# Mutations in a minibinder against a halobacterial helix-turn-helix protein

The surface covered by this minibinder is a set of β-strands, bearing both hydrophobic and polar side chains, on a helix-turn-helix domain-containing protein from Halobacteria. The binder's first and third helices lie against it.

Target sequence: MTVTTEFLIRSPHLPFVGLAESLDSGQFECVHGLCLEHDARVFVVYLEPDESVTEDDLLAFDEVVEVTSLGRASGKDVYQVTIELADVVSEAFSPERFTATQMEPTVVTPEGWYEKKLFQHYEAFNGMRARCEEYGIDIDLISIAQNPSEDDESSQYGLTDRQHEALTLAISRGYYESPRQASTEELAEEMGISQPSMSSLLRRGERQLLTSTLGTEPDLNTLSS

Starting binder: NDRDRLARNLIRFSKRFLKRRGFSDEEVQDFGRFVTSQFRKSDDDREAIRKVYRKLRSLIRER

In silico complex, binder last:
Amino acid sequence: MTVTTEFLIRSPHLPFVGLAESLDSGQFECVHGLCLEHDARVFVVYLEPDESVTEDDLLAFDEVVEVTSLGRASGKDVYQVTIELADVVSEAFSPERFTATQMEPTVVTPEGWYEKKLFQHYEAFNGMRARCEEYGIDIDLISIAQNPSEDDESSQYGLTDRQHEALTLAISRGYYESPRQASTEELAEEMGISQPSMSSLLRRGERQLLTSTLGTEPDLNTLSS
Amino acid sequence: NDRDRLARNLIRFSKRFLKRRGFSDEEVQDFGRFVTSQFRKSDDDREAIRKVYRKLRSLIRER
Repeated sequence: MTVTTEFLIRSPHLPFVGLAESLDSGQFECVHGLCLEHDARVFVVYLEPDESVTEDDLLAFDEVVEVTSLGRASGKDVYQVTIELADVVSEAFSPERFTATQMEPTVVTPEGWYEKKLFQHYEAFNGMRARCEEYGIDIDLISIAQNPSEDDESSQYGLTDRQHEALTLAISRGYYESPRQASTEELAEEMGISQPSMSSLLRRGERQLLTSTLGTEPDLNTLSS
Repeated sequence: NDRDRLARNLIRFSKRFLKRRGFSDEEVQDFGRFVTSQFRKSDDDREAIRKVYRKLRSLIRER
């Protein structure tokens, strides 16, 4: 069962914390771009234009190796920033730890890096946390929630057990075929309920399934890398 | 406009980056077209940027 986590990474060796301290807002967003050789990493950094940060300002930080302005996106100044990670950070977050999926941009603050990540299971999160502790990097867990597994299909879409049962029966009897192979009355009889109750149950299940897959999940694909 | 400038800058970086890693001229040009396509398909600049870097990461891993 996958877990959604929010946590704060703290270390004196984290990059970009000094930049966050220098901003009036005290924070900025970044996303991972590329892993390069020799512990170098490319990040995409989003800065408020009224902070008036320049390429030279970014290059003044010791960890910053290269800066390229990409322009403006969604009202933010966008920089591609290449940094050199401290060894302890590079080792703790090495590519071998590909068990997590970034769900939202990292928020960098003077306190550290706020992350929202998806792990395949709780033990994967604990493994990352234990490795960070080994390198003296603190992980403060803010929240953790279990996500429905593939083996629990009704929980995956937020369906009740009865909704899942009704939809499964309807599919298996050809209710959704053209031409239809089963009536609502026939399905209701099989479930031992009235036809109005079956019709209502199907409509609620359909609504729940459609909203969980089409109407409310535009960002679910952030789980794919 | 800002969107066109953003795409051009990403294309310039991506082409240079891929050439340094031994990708052929054809592969480099194909990636440039991919970047253009992402900005044409999406109204969300940040999503287009994320997809470009995701593709770059995928190409590096395959090598």

All structures and binding changes here are computed predictions, not measurements. Each variant is made from, and compared with, the best design so far, called the template. Residues belong to the binder unless assigned to the target.

## Glutamate in place of Arg46, glutamine in place of Arg57

On helix 3, Arg46 pairs with target Glu29 and touches target Tyr46 and Ser74, but lies near the target's positive Lys76. Arg57 hydrogen-bonds to the target backbone at His32 and Gly33.

What these mutations do is boost predicted binding, and the variant becomes the template. Glu46 still touches target Tyr46, while Gln57 rests against target Leu34 and Cys35, bonding to the latter's backbone. Relief of charge repulsion, the glutamine's fit, or both may be responsible.

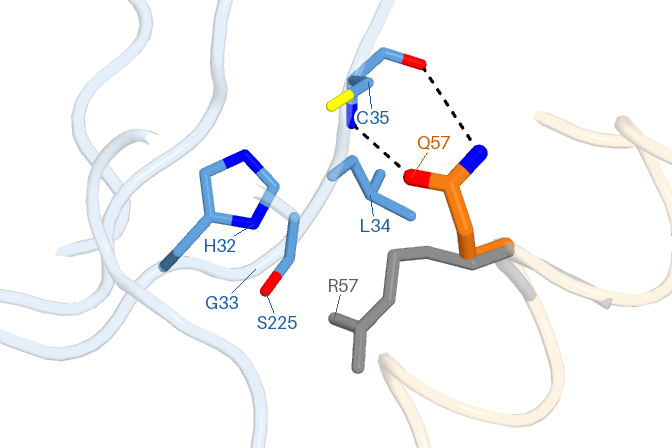
Glutamine (orange) in place of Arg57 (gray, overlaid), with target His32 to Cys35 in blue. Throughout, dashed lines are the polar contacts of just the one model drawn; the discussion ignores those that don't recur across predictions.

## Alanine in place of Arg54, aspartate in place of Ser58

Neither helix 3 residue has a lasting target contact. It would seem that the mutations leave predicted affinity about where it was, and the template stays. The replacements also find no partner, and Leu56 loses contact with target Leu34 at no evident cost.

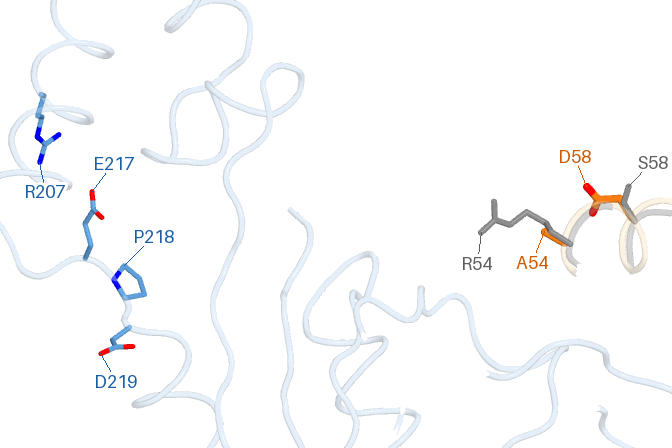
Alanine and aspartate in place of Arg54 and Ser58, with target Glu217 to Asp219.

## Glutamate in place of Arg21, serine in place of Arg50

Arg21, on helix 1, forms a salt bridge with target Glu37; Arg50, on helix 3, touches target Val31. The modelled complex is likely no different in strength, so the template stands. The bridge disappears and Ser50 only grazes the valine, suggesting that both contacts are dispensable.

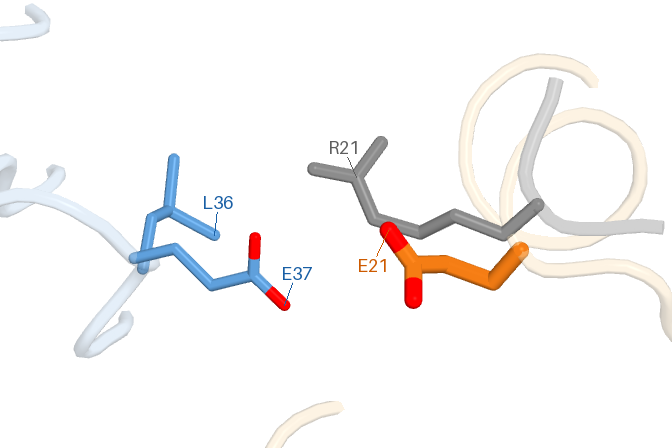
Glutamate in place of Arg21, with target Leu36 and Glu37.

## Tyrosine in place of Phe13, phenylalanine in place of Tyr53

Phe13, on helix 1, contacts target Leu34 and Gln80. Tyr53, on helix 3, covers target Gly33, Leu34 and Val44 and hydrogen-bonds to the same glutamine.

The exchange strengthens predicted binding, and both mutations enter the template. Tyr13 meets target Thr68 and Gln80, while Phe53 loses the hydrogen bond but gains target Val42. Arg20 now pairs with target Glu66, and Asp45 draws away from target Ala73. Moving the hydroxyl plausibly matches each ring to its surroundings, polar at 13 and hydrophobic at 53, though their contributions cannot be separated.

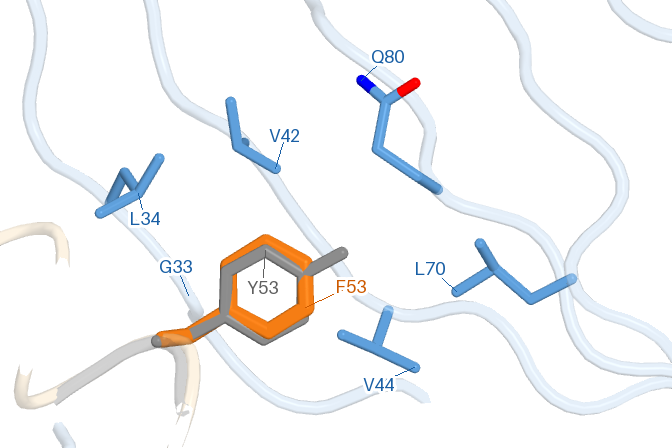
Phenylalanine in place of Tyr53, with target Gly33, Leu34, Val42, Val44 and Gln80.

## Methionine in place of Leu10, isoleucine in place of Arg21

On helix 1, Leu10 lies against target Leu70 and Arg21 pairs with target Glu37. Predicted affinity appears far lower, and the variant is discarded. No reliable binding arrangement emerges. Since the bridge was dispensable earlier, suspicion falls on replacing branched leucine with flexible methionine, although isoleucine may contribute.

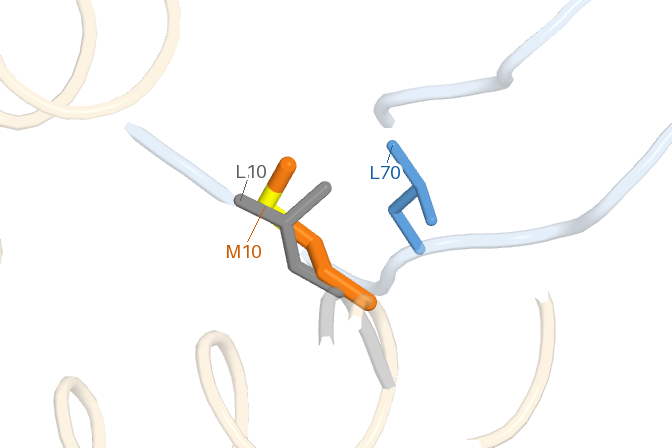
Methionine in place of Leu10, overlaid on the template with target Leu70.

## Aspartate in place of Leu10, tyrosine in place of Arg20

Leu10 touches target Leu70, and Arg20, further along helix 1, pairs with target Glu66. The complex is expected to be far looser than with the template, which remains. The binder's placement is uncertain; charge beside a hydrophobic residue and loss of the bridge are both plausible causes.

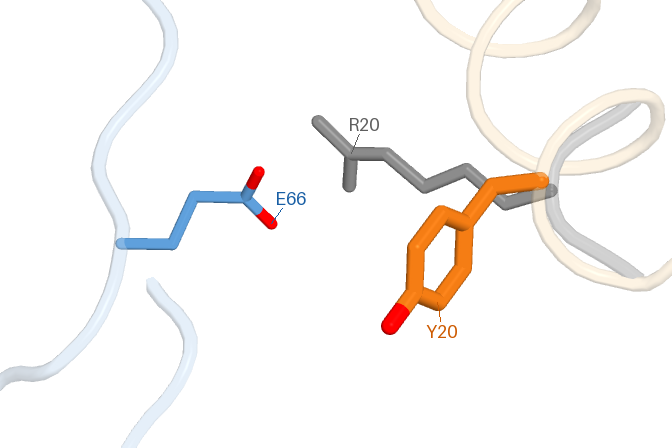
Tyrosine in place of Arg20, overlaid on the template with target Glu66.

## Glutamate in place of Asp45, alanine in place of Arg54

On the current template's helix 3, Asp45 grazes target Ala73 and Arg54 pairs with target Asp219. The mutations leave predicted binding essentially as it was and are not retained. The longer Glu45 reaches target Ala73 and bonds to the backbone of target Ser74, while Ala54 loses the bridge. These effects may cancel, or both be small.

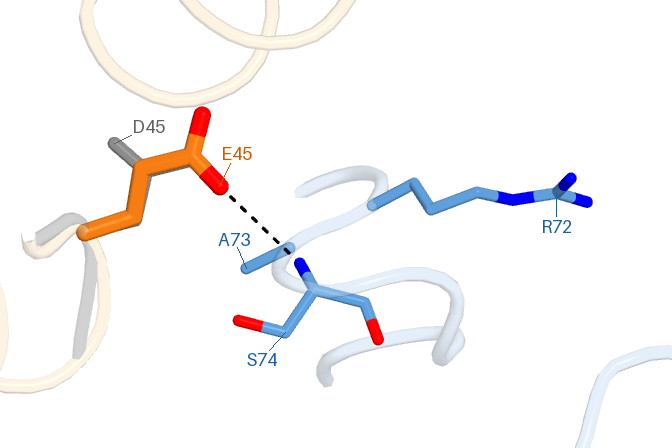
Glutamate in place of Asp45, with target Arg72, Ala73 and Ser74.

## Glutamine in place of Asp2, threonine in place of Gln57

Asp2, early in helix 1, brushes target Arg72; Gln57 touches target Leu34 and bonds to the backbone of target Cys35. Computed affinity seems much lower, so the template is kept. No dependable structure results. Threonine may be too short for the backbone bond, but losing aspartate's charge could also matter.

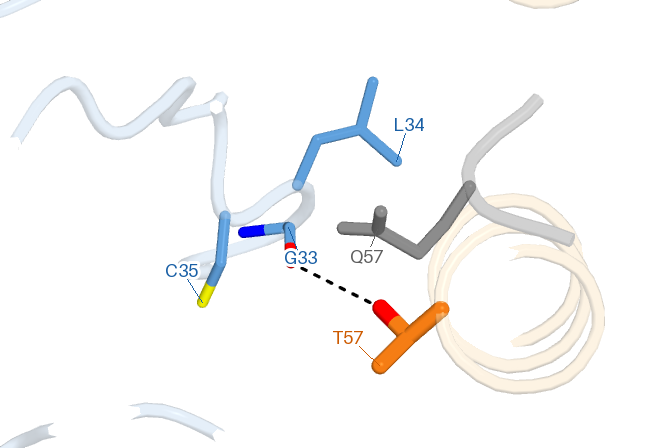
Threonine in place of Gln57, with target Gly33, Leu34 and Cys35.

## Tyrosine in place of Asn9, alanine in place of Glu46

Asn9, on helix 1, touches target Leu70 and bonds to its backbone; Glu46 contacts target Tyr46. The modelled complex is likely looser, and the variant is set aside.

Ala46 preserves its contact, but Tyr9 gives up the backbone bond, lying against target Thr68 and Leu70 and bonding to target Gln80. The binder shifts: Arg5 gains bonds to the target backbone, while Leu10, Arg20 and Phe53 lose target Leu70, Glu66 and Val42, respectively. The bulky ring may displace the helix.

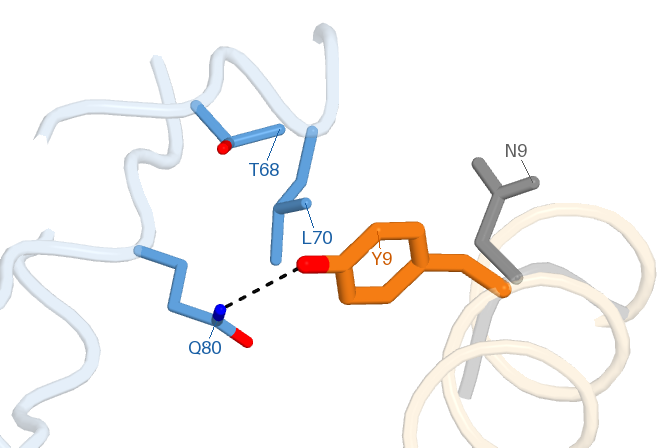
Tyrosine in place of Asn9 (overlaid), with target Thr68, Leu70 and Gln80.

## Tryptophan in place of Asp2, leucine in place of Arg54

Asp2 scarcely reaches target Arg72, and Arg54 pairs with target Asp219. What the mutations do is sharply reduce predicted binding, and neither is kept. The binder cannot be placed reliably. Because position 54 tolerates alanine, added bulk or lost charge at position 2 seems the likelier cause.

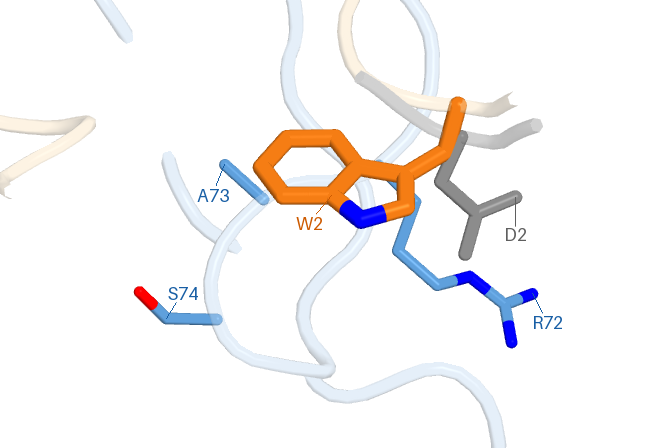
Tryptophan in place of Asp2, overlaid on the template with target Arg72 to Ser74.

## Lysine in place of Arg16, valine in place of Arg61

Arg16, on helix 1, hydrogen-bonds to target Thr68; Arg61, on helix 3, has no stable partner. Predicted affinity would seem about unchanged, and the template stays. Neither replacement engages the target steadily, suggesting that the bond contributes little.

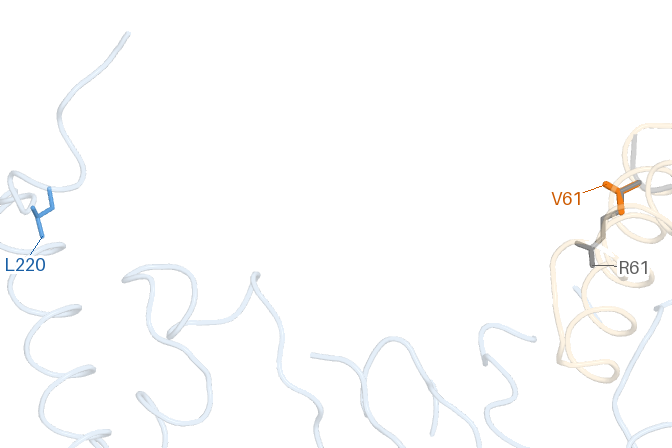
Valine in place of Arg61, with target Leu220.

## Aspartate in place of Asn9, histidine in place of Arg16

Asn9 bonds to the backbone of target Leu70, and Arg16 to target Thr68. The complex is predicted to be much looser, and the variant is dropped. Its geometry is unresolved, but aspartate lacks asparagine's hydrogen-bond donor, which the backbone contact may require. Histidine's share is unknown.

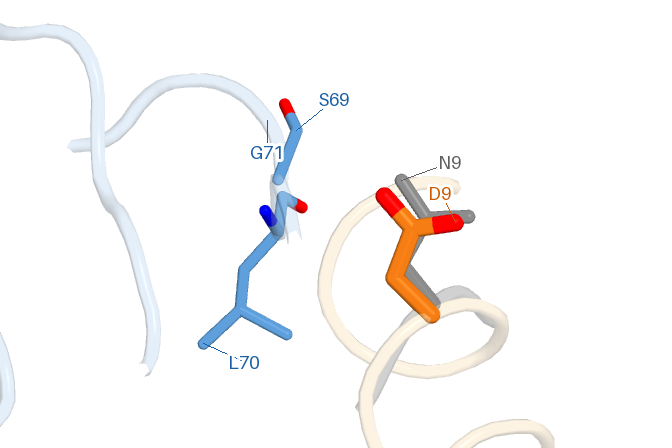
Aspartate in place of Asn9, overlaid on the template with target Ser69 to Gly71.

## Threonine in place of Tyr13, histidine in place of Arg20

Tyr13 covers target Thr68 and Gln80, while Arg20 pairs with target Glu66. The mutations reduce predicted binding and are not adopted. Thr13 keeps both neighbours and bonds to the glutamine; His20 disengages, Arg16 takes over the bridge, and Phe53 trades target Val42 for target Gln80. With the bridge replaced, poorer aromatic packing is a plausible explanation.

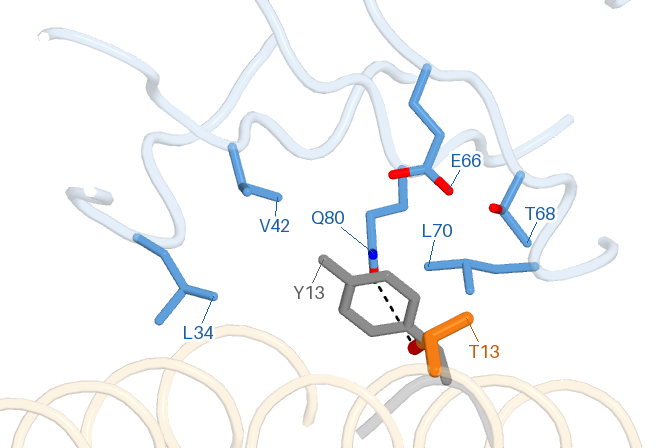
Threonine in place of Tyr13, with target Val42, Glu66, Thr68 and Gln80.

## Phenylalanine in place of both Tyr13 and Leu56

Tyr13 contacts target Thr68 and Gln80; Leu56, on helix 3, grazes target Leu34. It would seem that predicted affinity falls steeply, so the template remains. No trustworthy complex emerges. Earlier designs accommodate Phe13, albeit alongside Tyr53, which points tentatively to crowding at position 56.

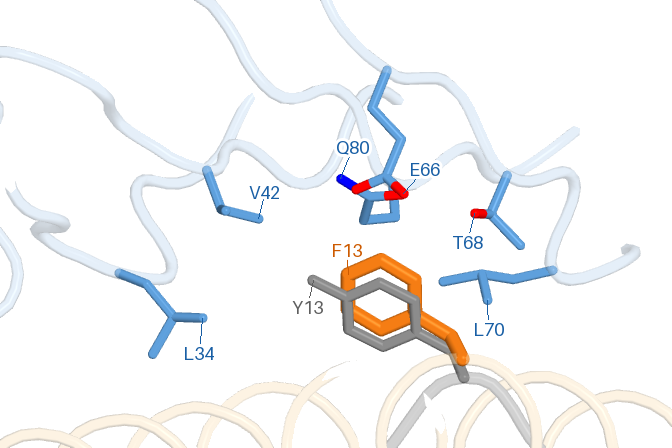
Phenylalanine in place of Tyr13, overlaid on the template with target Leu34, Thr68 and Gln80.

## Asparagine in place of Arg16, aspartate in place of Glu46

Arg16 bonds to target Thr68, and Glu46 touches target Tyr46. The modelled complex is likely about as tight as with the template, which is retained. Asn16 makes no lasting contact, while Asp46 adds hydrogen bonds to target Tyr46 and Ser74. Such bonds may gain little over bonds to water.

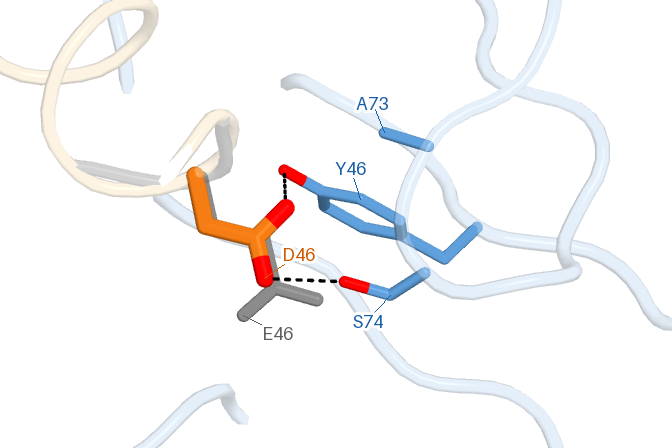
Aspartate in place of Glu46, with target Tyr46, Ala73 and Ser74.

## Methionine in place of Leu6, serine in place of Asp45

Leu6, on helix 1, rests on target Leu70, and Asp45 brushes target Ala73. The mutations greatly weaken predicted binding and are discarded. Ser45 remains marginal, whereas Met6 spreads across target Leu70, Arg72, Ala73 and Val78. Asn9, however, loses its backbone bond, which may outweigh the wider contact.

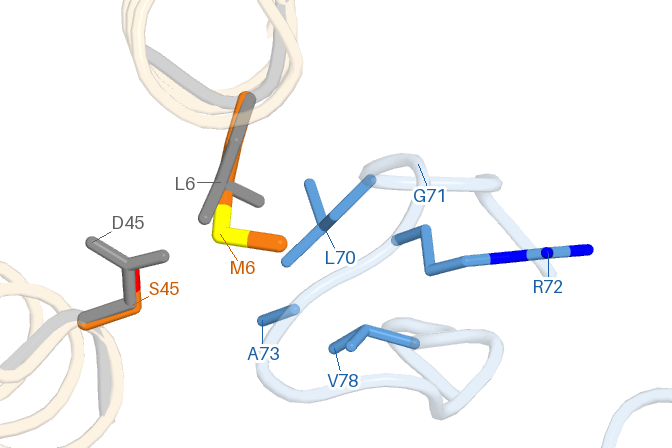
Methionine and serine in place of Leu6 and Asp45 (overlaid), with target Leu70 to Ala73 and Val78.

## Alanine in place of Asp2, glutamate in place of Leu6

Asp2 skims target Arg72, and Leu6 contacts target Leu70. Computed affinity appears far lower, leaving the template in place. The binder has no well-defined position. Glutamate probably suits the hydrophobic contact poorly, although removing Asp2 may also contribute.

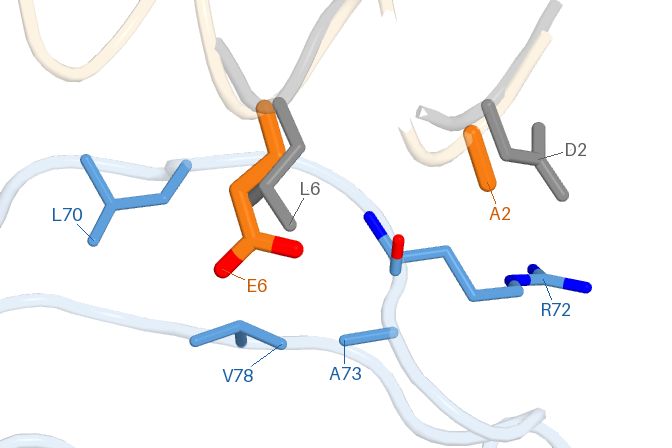
Alanine and glutamate in place of Asp2 and Leu6, overlaid on the template with target Leu70, Arg72, Ala73 and Val78.

## The resulting interface

The best design carries Tyr13, Glu46, Phe53 and Gln57, and is predicted to bind far better than the starting binder, with a confidently modelled interface.

Final binder: NDRDRLARNLIRYSKRFLKRRGFSDEEVQDFGRFVTSQFRKSDDDEEAIRKVFRKLQSLIRER

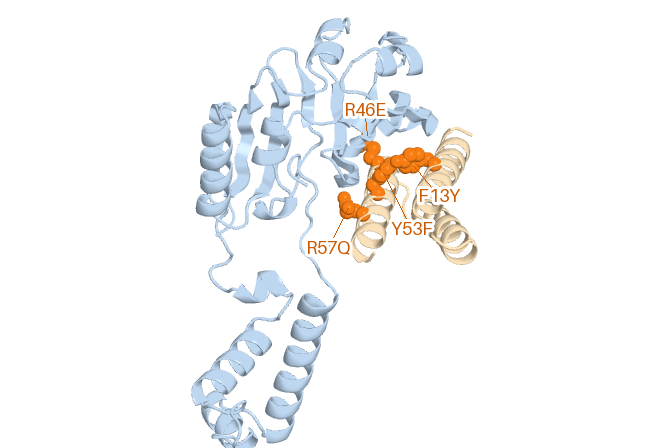
The final complex, with the target pale blue, the binder pale orange and mutated side chains as orange spheres.

On helix 1, the predictions favor leucines at 6 and 10 against target Leu70, asparagine at 9 to bond to its backbone, and tyrosine at 13 over target Thr68 and Gln80. On helix 3, they favor phenylalanine at 53 over target Leu34, Val42 and Val44, glutamine at 57 reaching the backbone of target Cys35, and an acidic residue at 46. Phe17 and Ile49 add hydrophobic contacts but remain untested, while the arginines at 16, 21, 50 and 54 appear replaceable.

Because the mutations come in pairs, individual assignments are inferences. With that caution, the predictions favor keeping Asp2 and Arg20, and avoiding acidic residues or methionine around target Leu70, aromatic bulk at 9 and 56, and shorter side chains at 13 and 57.